# Side-chain substitutions in a minibinder against a Dyadobacter lipocalin-like protein

The target is a lipocalin-like domain-containing protein from Dyadobacter.

Target sequence: MKRLLLTLSVFAIGYLTVPAAHAQNITGTWKMSSAVLEESNGKKSDTHQDQLKNMPCASTITYTFKPDGTLVTNAPDCKNLKAIIESQNGKTTWKQNGNKVTITTTDTRFPAQVYSVSVTGNTMTWYFGYADNPKTANPTKAKSLVTVYKKI

Starting binder sequence: NRERRLKILKEMIEIIKEKLEEEPDEFPAEEAEDVAEFLEEIYEKVKESDEDLDSIRNIALHIVQLAELLFGDKIEDVAEKAKKLYE

The two are predicted to dock like this:
Amino acid sequence: MKRLLLTLSVFAIGYLTVPAAHAQNITGTWKMSSAVLEESNGKKSDTHQDQLKNMPCASTITYTFKPDGTLVTNAPDCKNLKAIIESQNGKTTWKQNGNKVTITTTDTRFPAQVYSVSVTGNTMTWYFGYADNPKTANPTKAKSLVTVYKKI
Amino acid sequence: NRERRLKILKEMIEIIKEKLEEEPDEFPAEEAEDVAEFLEEIYEKVKESDEDLDSIRNIALHIVQLAELLFGDKIEDVAEKAKKLYE
């Protein structure tokens, strides 16, 4: 069973950096600034730039990681897709253990997803390894997706 | 070959539109129309632009991700089309 949350699959990847003894603080409200797909042959492409060209409203999407472990996506300008992009609100939680963040949903169509995350100032980097998430569809035979967020 | 990639993208979009029509109880007509309109707008933008081949592949990935959000694990048909962009 291969499932990927739209709000999570393109939006939350961290590149694994030096492991920290303490969890880094991911709480707050963030916007995506890049999403670099690395194919198994080493080819890289920033898929967020293509998203912005084809869905300009994506520049206004925000991701709020609340201290209570909930994740809220707000897509205020994406009228055609707003309801779909926000469809997991109220169903999605995050848990952090060190640099690992696990995103789960009560929607049983979607598997839990595991990320490696680092935070430096107002920038956080999420690494999604396809080998660590085998239930996620991988038509590109990608190795990883690395997503960078900026705090707003 | 840009024409080949555009044909594949179109085929993926048509599969999604057909799947939306096959599940009317799960996809109210307004939501299905919104998704179909978005997908057609993407296709027309890409067809009329000078989008490079990597951009078309990345757009197809986003379309697979949208299909997964809509249909869960019932996306093998869409995913198999998308794989041809990476061969």
């Amino acid at each position: 069973m291969k499932r990927l949350l739209l709000t999570l699959s393109v939006f939350a990847i961290g590149y694994l950096t030096v492991p920290a003894a303490h969890a880094q603080n991911i709480t707050g409200t963030w916007k995506m600034s890049s999403a670099v797909l690395e194919e198994s042959n080493g080819k890289k492409s920033d898929t967020h730039q293509d998203q912005l060209k084809n869905m300009p409203c994506a520049s206004t999407i925000t991701y709020t990681f609340k201290p209570d472990g909930t994740l809220v996506t707000n897509a205020p300008d994406c009228k055609n897709l707003k309801a779909i992009i926000e469809s997991q609100n109220g169903k999605t939680t995050w848990k952090q253990n060190g640099n690992k963040v696990t995103i789960t949903t009560t929607d049983t169509r979607f598997p839990a997803q595991v990320y490696s995350v680092s935070v430096t100032g107002n920038t956080m980097t999420w690494y999604f390894g396809y080998a660590d998430n085998p239930k996620t569809a991988n038509p590109t035979k990608a190795k990883s997706l690395v997503t960078v967020y900026k705090k707003i | 070959n840009r024409e080949r990639r555009l044909k594949i993208l179109k085929e993926m979009i048509e599969i999604i539109k057909e799947k939306l029509e096959e599940e009317p109880d799960e996809f109210p007509a307004e939501e299905a129309e919104d998704v179909a309109e978005f997908l057609e707008e993407i296709y027309e933008k890409v067809k009329e632009s000078d989008e490079d081949l990597d951009s078309i592949r990345n757009i197809a990935l986003h379309i697979v991700q949208l299909a997964e959000l809509l249909f869960g694990d019932k996306i093998e048909d869409v995913a198999e089309k998308a794989k041809k962009l990476y061969e």

All structures and binding effects described here are computed predictions, which only experiments could confirm.

## 1. Position 86

Changing the binder's tyrosine 86 to tryptophan is predicted to improve binding. In helix 4, the tyrosine packs against target Glu39 and Thr140, whereas tryptophan rests on Thr140 alone. Binder Glu68 also loses a hydrogen bond to the target's Leu4 backbone, so the contacts do not explain the gain. Trp86 is carried forward.

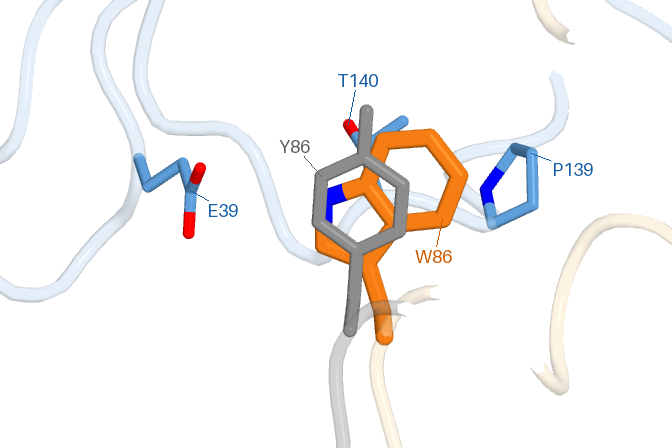
Tyrosine 86 (gray) to tryptophan (orange), with target Glu39, Pro139 and Thr140 in blue. Dashes in these pictures mark polar contacts in a single prediction; the description keeps to bonds found in a majority of the models.

## 2. Position 61

With leucine 61 to phenylalanine, the modelled interaction gets stronger. From helix 3, leucine touches target Thr140, while the ring also reaches Leu37, Thr47 and Leu145. The larger side chain probably covers this mostly nonpolar patch more fully, and it is kept.

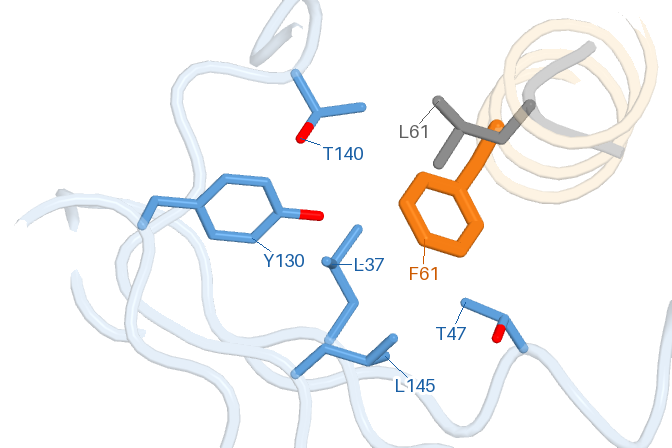
Leucine 61 to phenylalanine, with target Leu37, Thr47, Thr140 and Leu145.

## 3. Positions 38, 51 and 71

Together, phenylalanine 38 to leucine, glutamate 51 to methionine and phenylalanine 71 to isoleucine rank far worse than the best design so far. No reliable complex is predicted. The mutant gives up a ring against target Met55 and Leu81, a salt bridge to target Lys53 and a marginal contact with target Arg109, respectively. Which loss matters is unresolved, and none of the substitutions is kept.

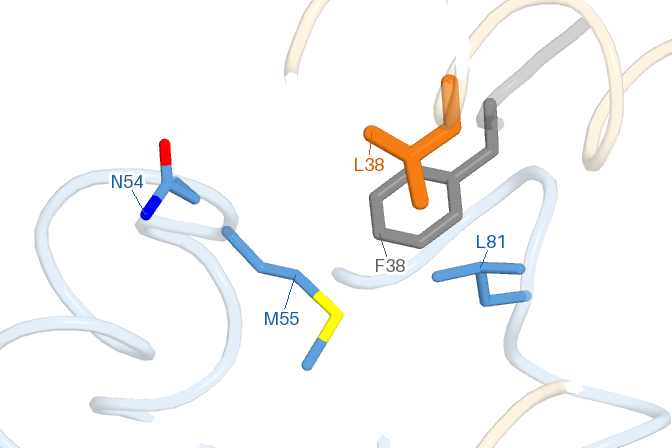
Phenylalanine 38 to leucine, with target Asn54, Met55 and Leu81.

## 4. Position 38

Phenylalanine 38 to histidine, in helix 2, is expected to hurt binding. Both rings lie against target Met55 and Leu81, and binder His62 even gains a hydrogen bond to target Thr47. The more polar imidazole may suit these hydrophobic neighbors less well, and Phe38 stays.

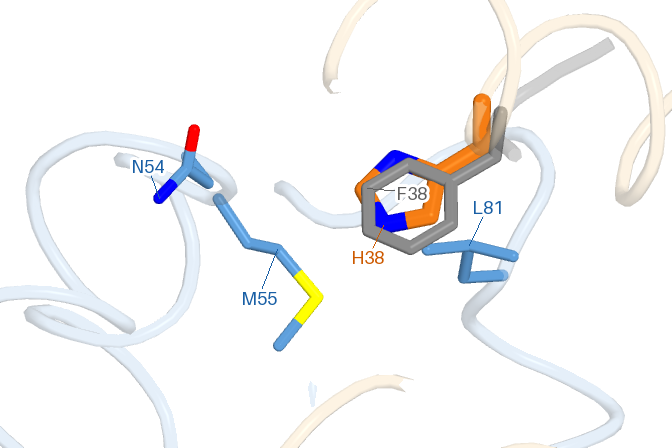
Phenylalanine 38 to histidine, with target Asn54, Met55 and Leu81.

## 5. Position 38

Predicted affinity decreases with phenylalanine 38 to tyrosine. Packing on target Met55 and Leu81 persists, but binder Glu51 loses its salt bridge to target Lys53. As with histidine, added polarity in a nonpolar site is a plausible cost. The mutant is set aside.

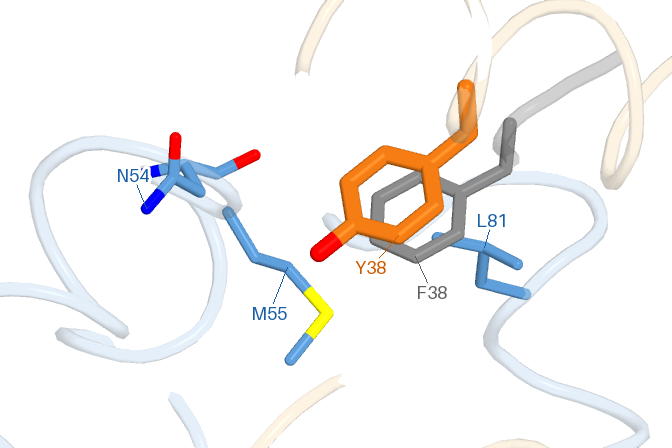
Phenylalanine 38 to tyrosine, with target Asn54, Met55 and Leu81.

## 6. Positions 42, 45 and 65

Combining isoleucine 42 to valine, lysine 45 to leucine and glutamine 65 to aspartate is predicted to impair binding severely. The mutant has no dependable placement and is dropped. Beforehand, binder Ile42 packs on target Asn54, which binder Lys45 grazes, and binder Gln65 brushes target Leu145. A charge near that leucine could be costly, although this is not tested alone.

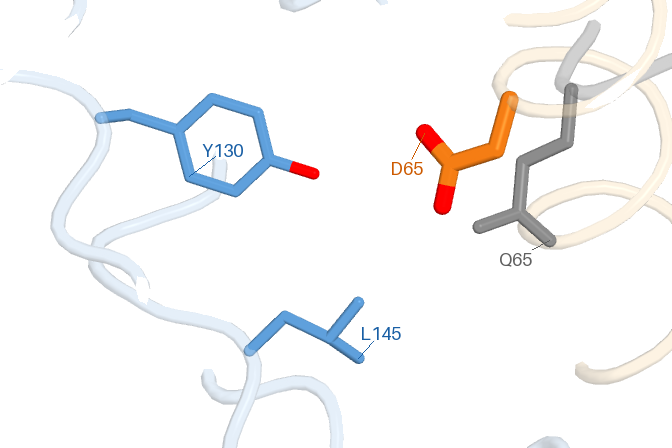
Glutamine 65 to aspartate, laid onto the earlier design's pose, with target Tyr130 and Leu145.

## 7. Positions 31, 59 and 69

The modelled interaction gets weaker with glutamate 31 to leucine, isoleucine 59 to leucine and leucine 69 to phenylalanine. Binder Leu31 makes fuller contact with target Ile84 than glutamate does, and binder Phe69 preserves packing there. However, position 59 draws away from target Asn54, and binder Ser55 loses its hydrogen bond to target Asp50. These losses may outweigh the added packing, and the mutant is not retained.

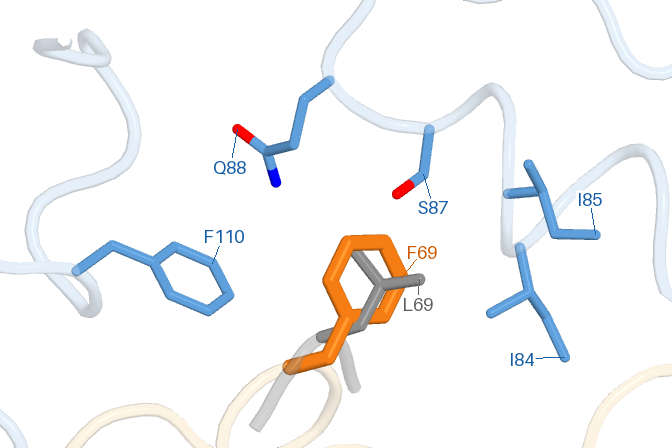
Leucine 69 to phenylalanine, with target Ile84, Ile85, Ser87 and Phe110.

## 8. Position 69

Leucine 69 to alanine ranks far worse. Leucine in helix 3 packs against target Ile84, whereas alanine only skims target Arg109 and Phe110. Binder Ala79 also loses contact with target Pro139. A methyl group seems too small to sustain this hydrophobic contact, so Leu69 remains.

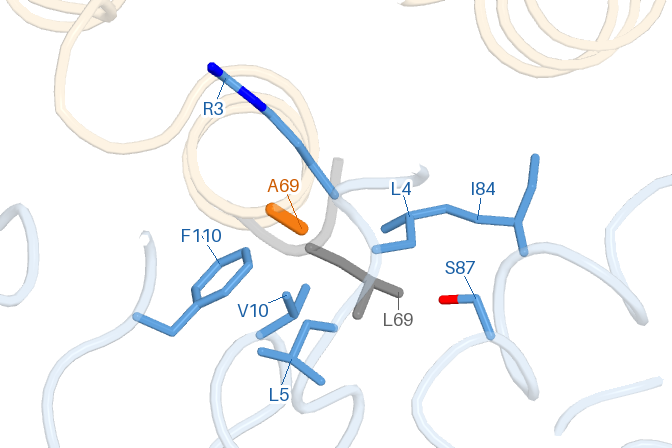
Leucine 69 to alanine, with target Leu5, Ile84 and Phe110.

## 9. Positions 38, 55 and 59

Predicted affinity increases with phenylalanine 38 to histidine, serine 55 to histidine and isoleucine 59 to threonine. Binder His38 still lies on target Met55 and Leu81. Binder His55 keeps serine's hydrogen bond to target Asp50 and adds packing against Asp50 and Lys53, while binder Thr59 replaces packing on target Asn54 with a hydrogen bond. Binder Glu51 also no longer sits near the like charge of target Asp50.

Because His38 alone ranks worse, the gain probably comes from matching this polar stretch of target helix at positions 55 and 59, whose effects cannot be separated. All three substitutions enter the best design so far.

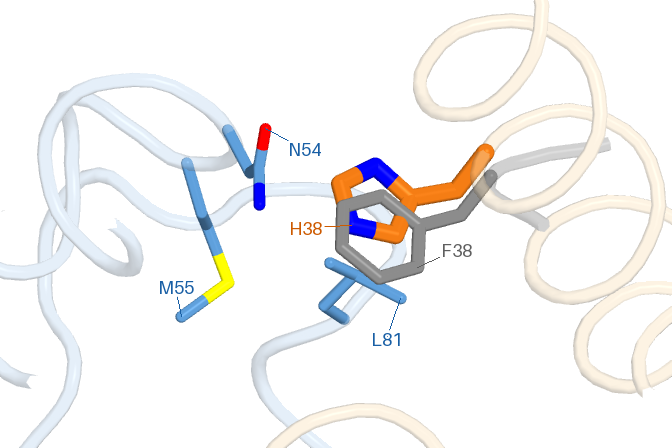
Phenylalanine 38 to histidine, with target Asn54, Met55 and Leu81.

## 10. Position 86

Returning tryptophan 86 to tyrosine leaves predicted binding essentially unchanged. Tyrosine regains packing on target Glu39 and keeps Thr140. Tryptophan's earlier advantage may therefore depend on the surrounding sequence, but Trp86 stays.

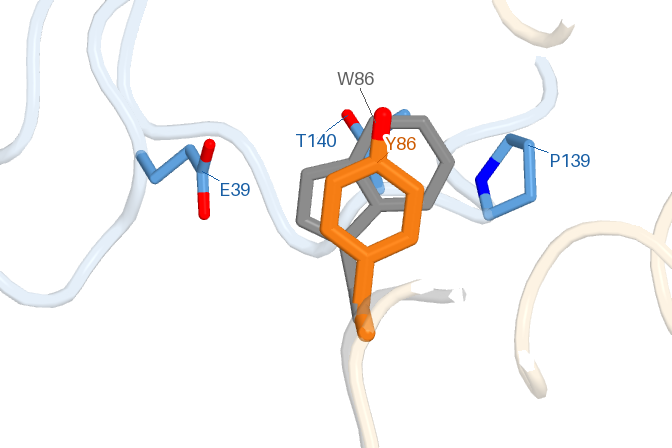
Tryptophan 86 to tyrosine, with target Glu39, Pro139 and Thr140.

## 11. Positions 45, 55 and 79

Lysine 45 to arginine, histidine 55 to phenylalanine and alanine 79 to aspartate are together expected to hurt binding. Binder Arg45 gains a hydrogen bond to the target's Lys53 backbone. Binder Phe55 packs on target Asp50, Lys53 and Asn54 but cannot hydrogen bond to Asp50, and binder Asp79 retains little of alanine's contact with target Pro139. Either loss could be responsible, and the mutant is discarded.

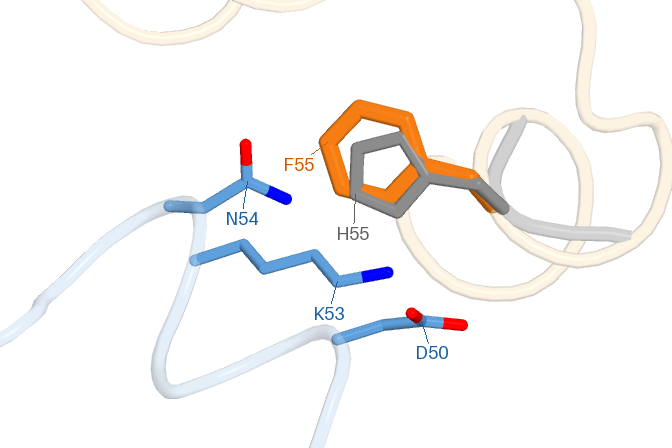
Histidine 55 to phenylalanine, with target Asp50, Lys53 and Asn54.

## 12. Positions 55, 62 and 70

A mutant carrying histidine 55 to phenylalanine, histidine 62 to tyrosine and leucine 70 to glutamate ranks far worse. It yields no trustworthy complex and is dropped. The histidines it replaces hydrogen bond to target Asp50 and the Thr47 backbone, respectively, and the leucine packs on target Ile84. Disturbing both polar contacts while putting a charge beside isoleucine may be too much, but the causes remain entangled.

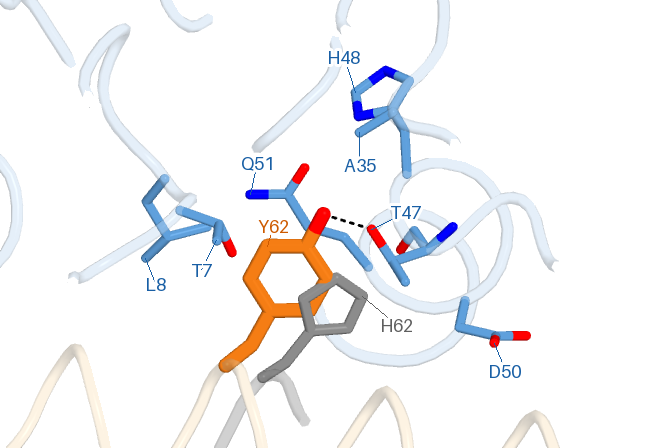
Histidine 62 to tyrosine, with target Thr47, His48, Asp50 and Gln51.

## 13. Positions 42, 62 and 73

Isoleucine 42 to valine, histidine 62 to asparagine and aspartate 73 to threonine are jointly predicted to improve binding. Binder Val42 maintains packing on target Asn54. Binder Asn62 preserves the hydrogen bond to the target's Thr47 backbone, while shedding histidine's packing on Thr47, Asp50 and Gln51. In a binder loop, Thr73 exchanges a faint contact with target Arg109 for packing on Pro111, which may suit its methyl group. No substitution can be credited alone, and all are carried forward.

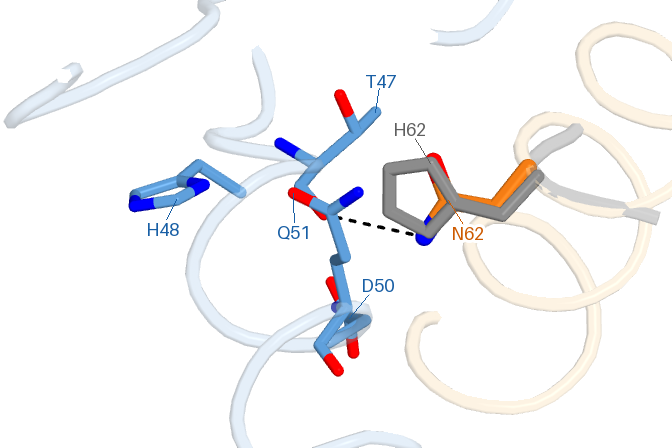
Histidine 62 to asparagine, with target Thr47, His48, Asp50 and Gln51.

## 14. Positions 31, 61 and 70

The modelled interaction gets much weaker with glutamate 31 to lysine, phenylalanine 61 to glutamine and leucine 70 to methionine. Binder Lys31 leaves target Ile84, although binder Met70 still packs there. Binder Gln61 touches target Thr140 but abandons Leu37, Thr47 and Leu145, and the binder also loses its hydrogen bond from Asn62 and packing from Glu51 and Thr73. Removing the ring is a likely contributor, given its earlier benefit. The mutant is set aside.

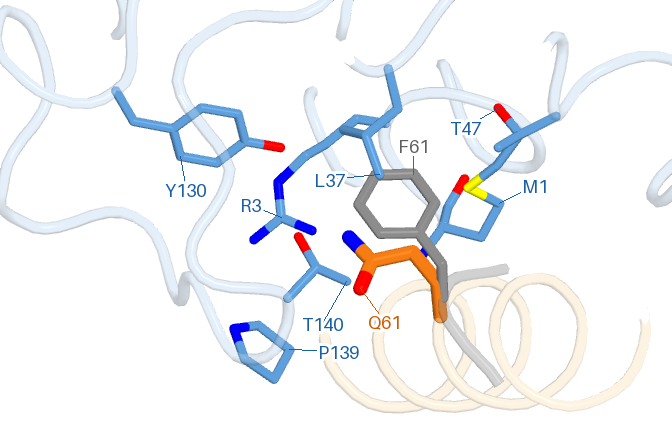
Phenylalanine 61 to glutamine, with target Leu37, Thr47 and Thr140.

## 15. Position 83

With lysine 83 to alanine, the design ranks about the same. Both residues pack from helix 4 onto target Pro139, suggesting that lysine's length and charge contribute little. Lys83 is retained.

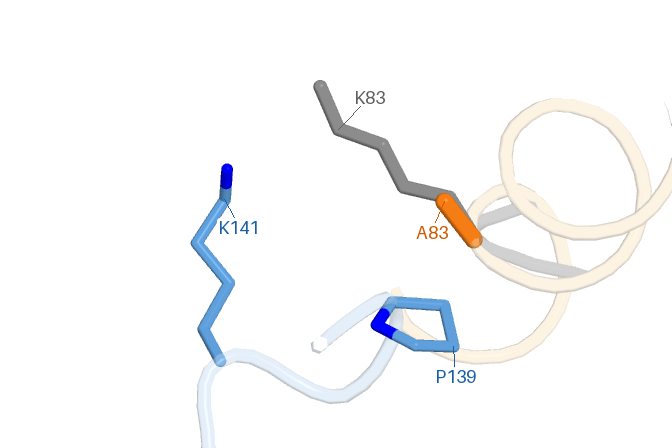
Lysine 83 to alanine, with target Pro139 and Lys141.

## 16. Position 70

Predicted affinity decreases sharply with leucine 70 to phenylalanine. Leucine packs against target Ile84, whereas the mutant has no credible binding arrangement. Since both side chains are hydrophobic, the ring's bulk or shape is the likelier problem. Leu70 stays.

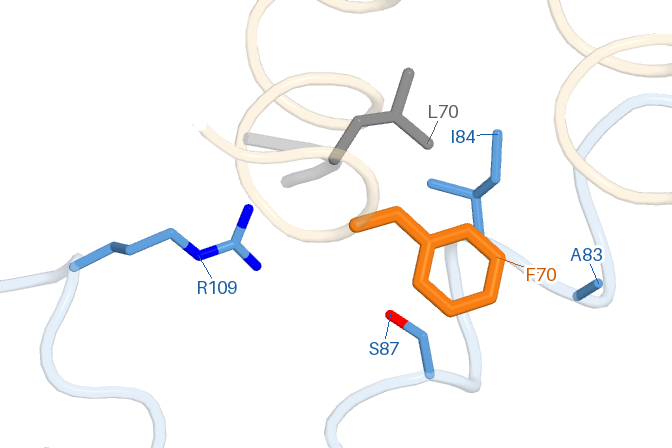
Leucine 70 to phenylalanine, with target Ala83, Ile84, Ser87 and Arg109.

## The final design and what the target favors

Mutant 13 is the best overall, ranking far better than the starting design, with a confidently predicted interface. It carries His38, Val42, His55, Thr59, Phe61, Asn62, Thr73 and Trp86.

Final binder sequence: NRERRLKILKEMIEIIKEKLEEEPDEFPAEEAEDVAEHLEEVYEKVKESDEDLDHIRNTAFNIVQLAELLFGTKIEDVAEKAKKLWE

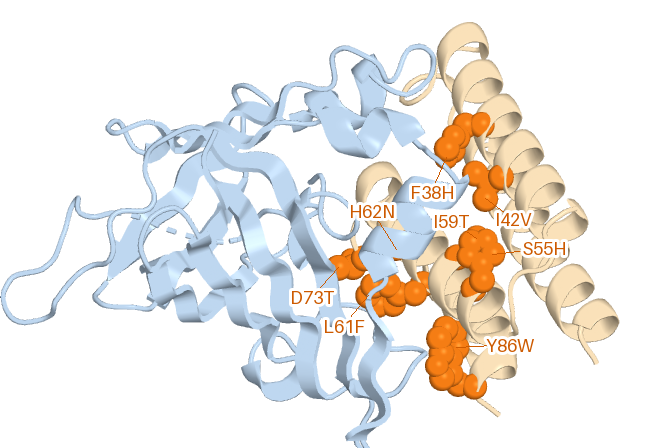
The final complex, with the target pale blue, the binder pale orange and side chains that differ from the start as orange spheres.

The predictions favor a binder whose helix 3 combines hydrophobic packing with hydrogen bonds. Position 61 prefers phenylalanine against target Leu37, Thr47 and Leu145, and leucines at 69 and 70 suit target Ile84. Binder His55, Asn58, Thr59 and Asn62 supply polar partners for target Asp50, Asn54 and the Thr47 backbone, although support for the substitutions among them comes only from combined mutants. Binder Glu51 and Asp54 form salt bridges with target Lys53 and Lys43.

At position 38, against target Met55 and Leu81, phenylalanine is preferred in single comparisons, even though the final design has histidine. Helix 4 appears more tolerant, accepting tryptophan or tyrosine at 86 and lysine or alanine at 83. The clearest things to avoid are alanine at 69 and phenylalanine at 70. Less directly, the models argue against a polar side chain at 61 and against losing the hydrogen bond from position 55 to target Asp50.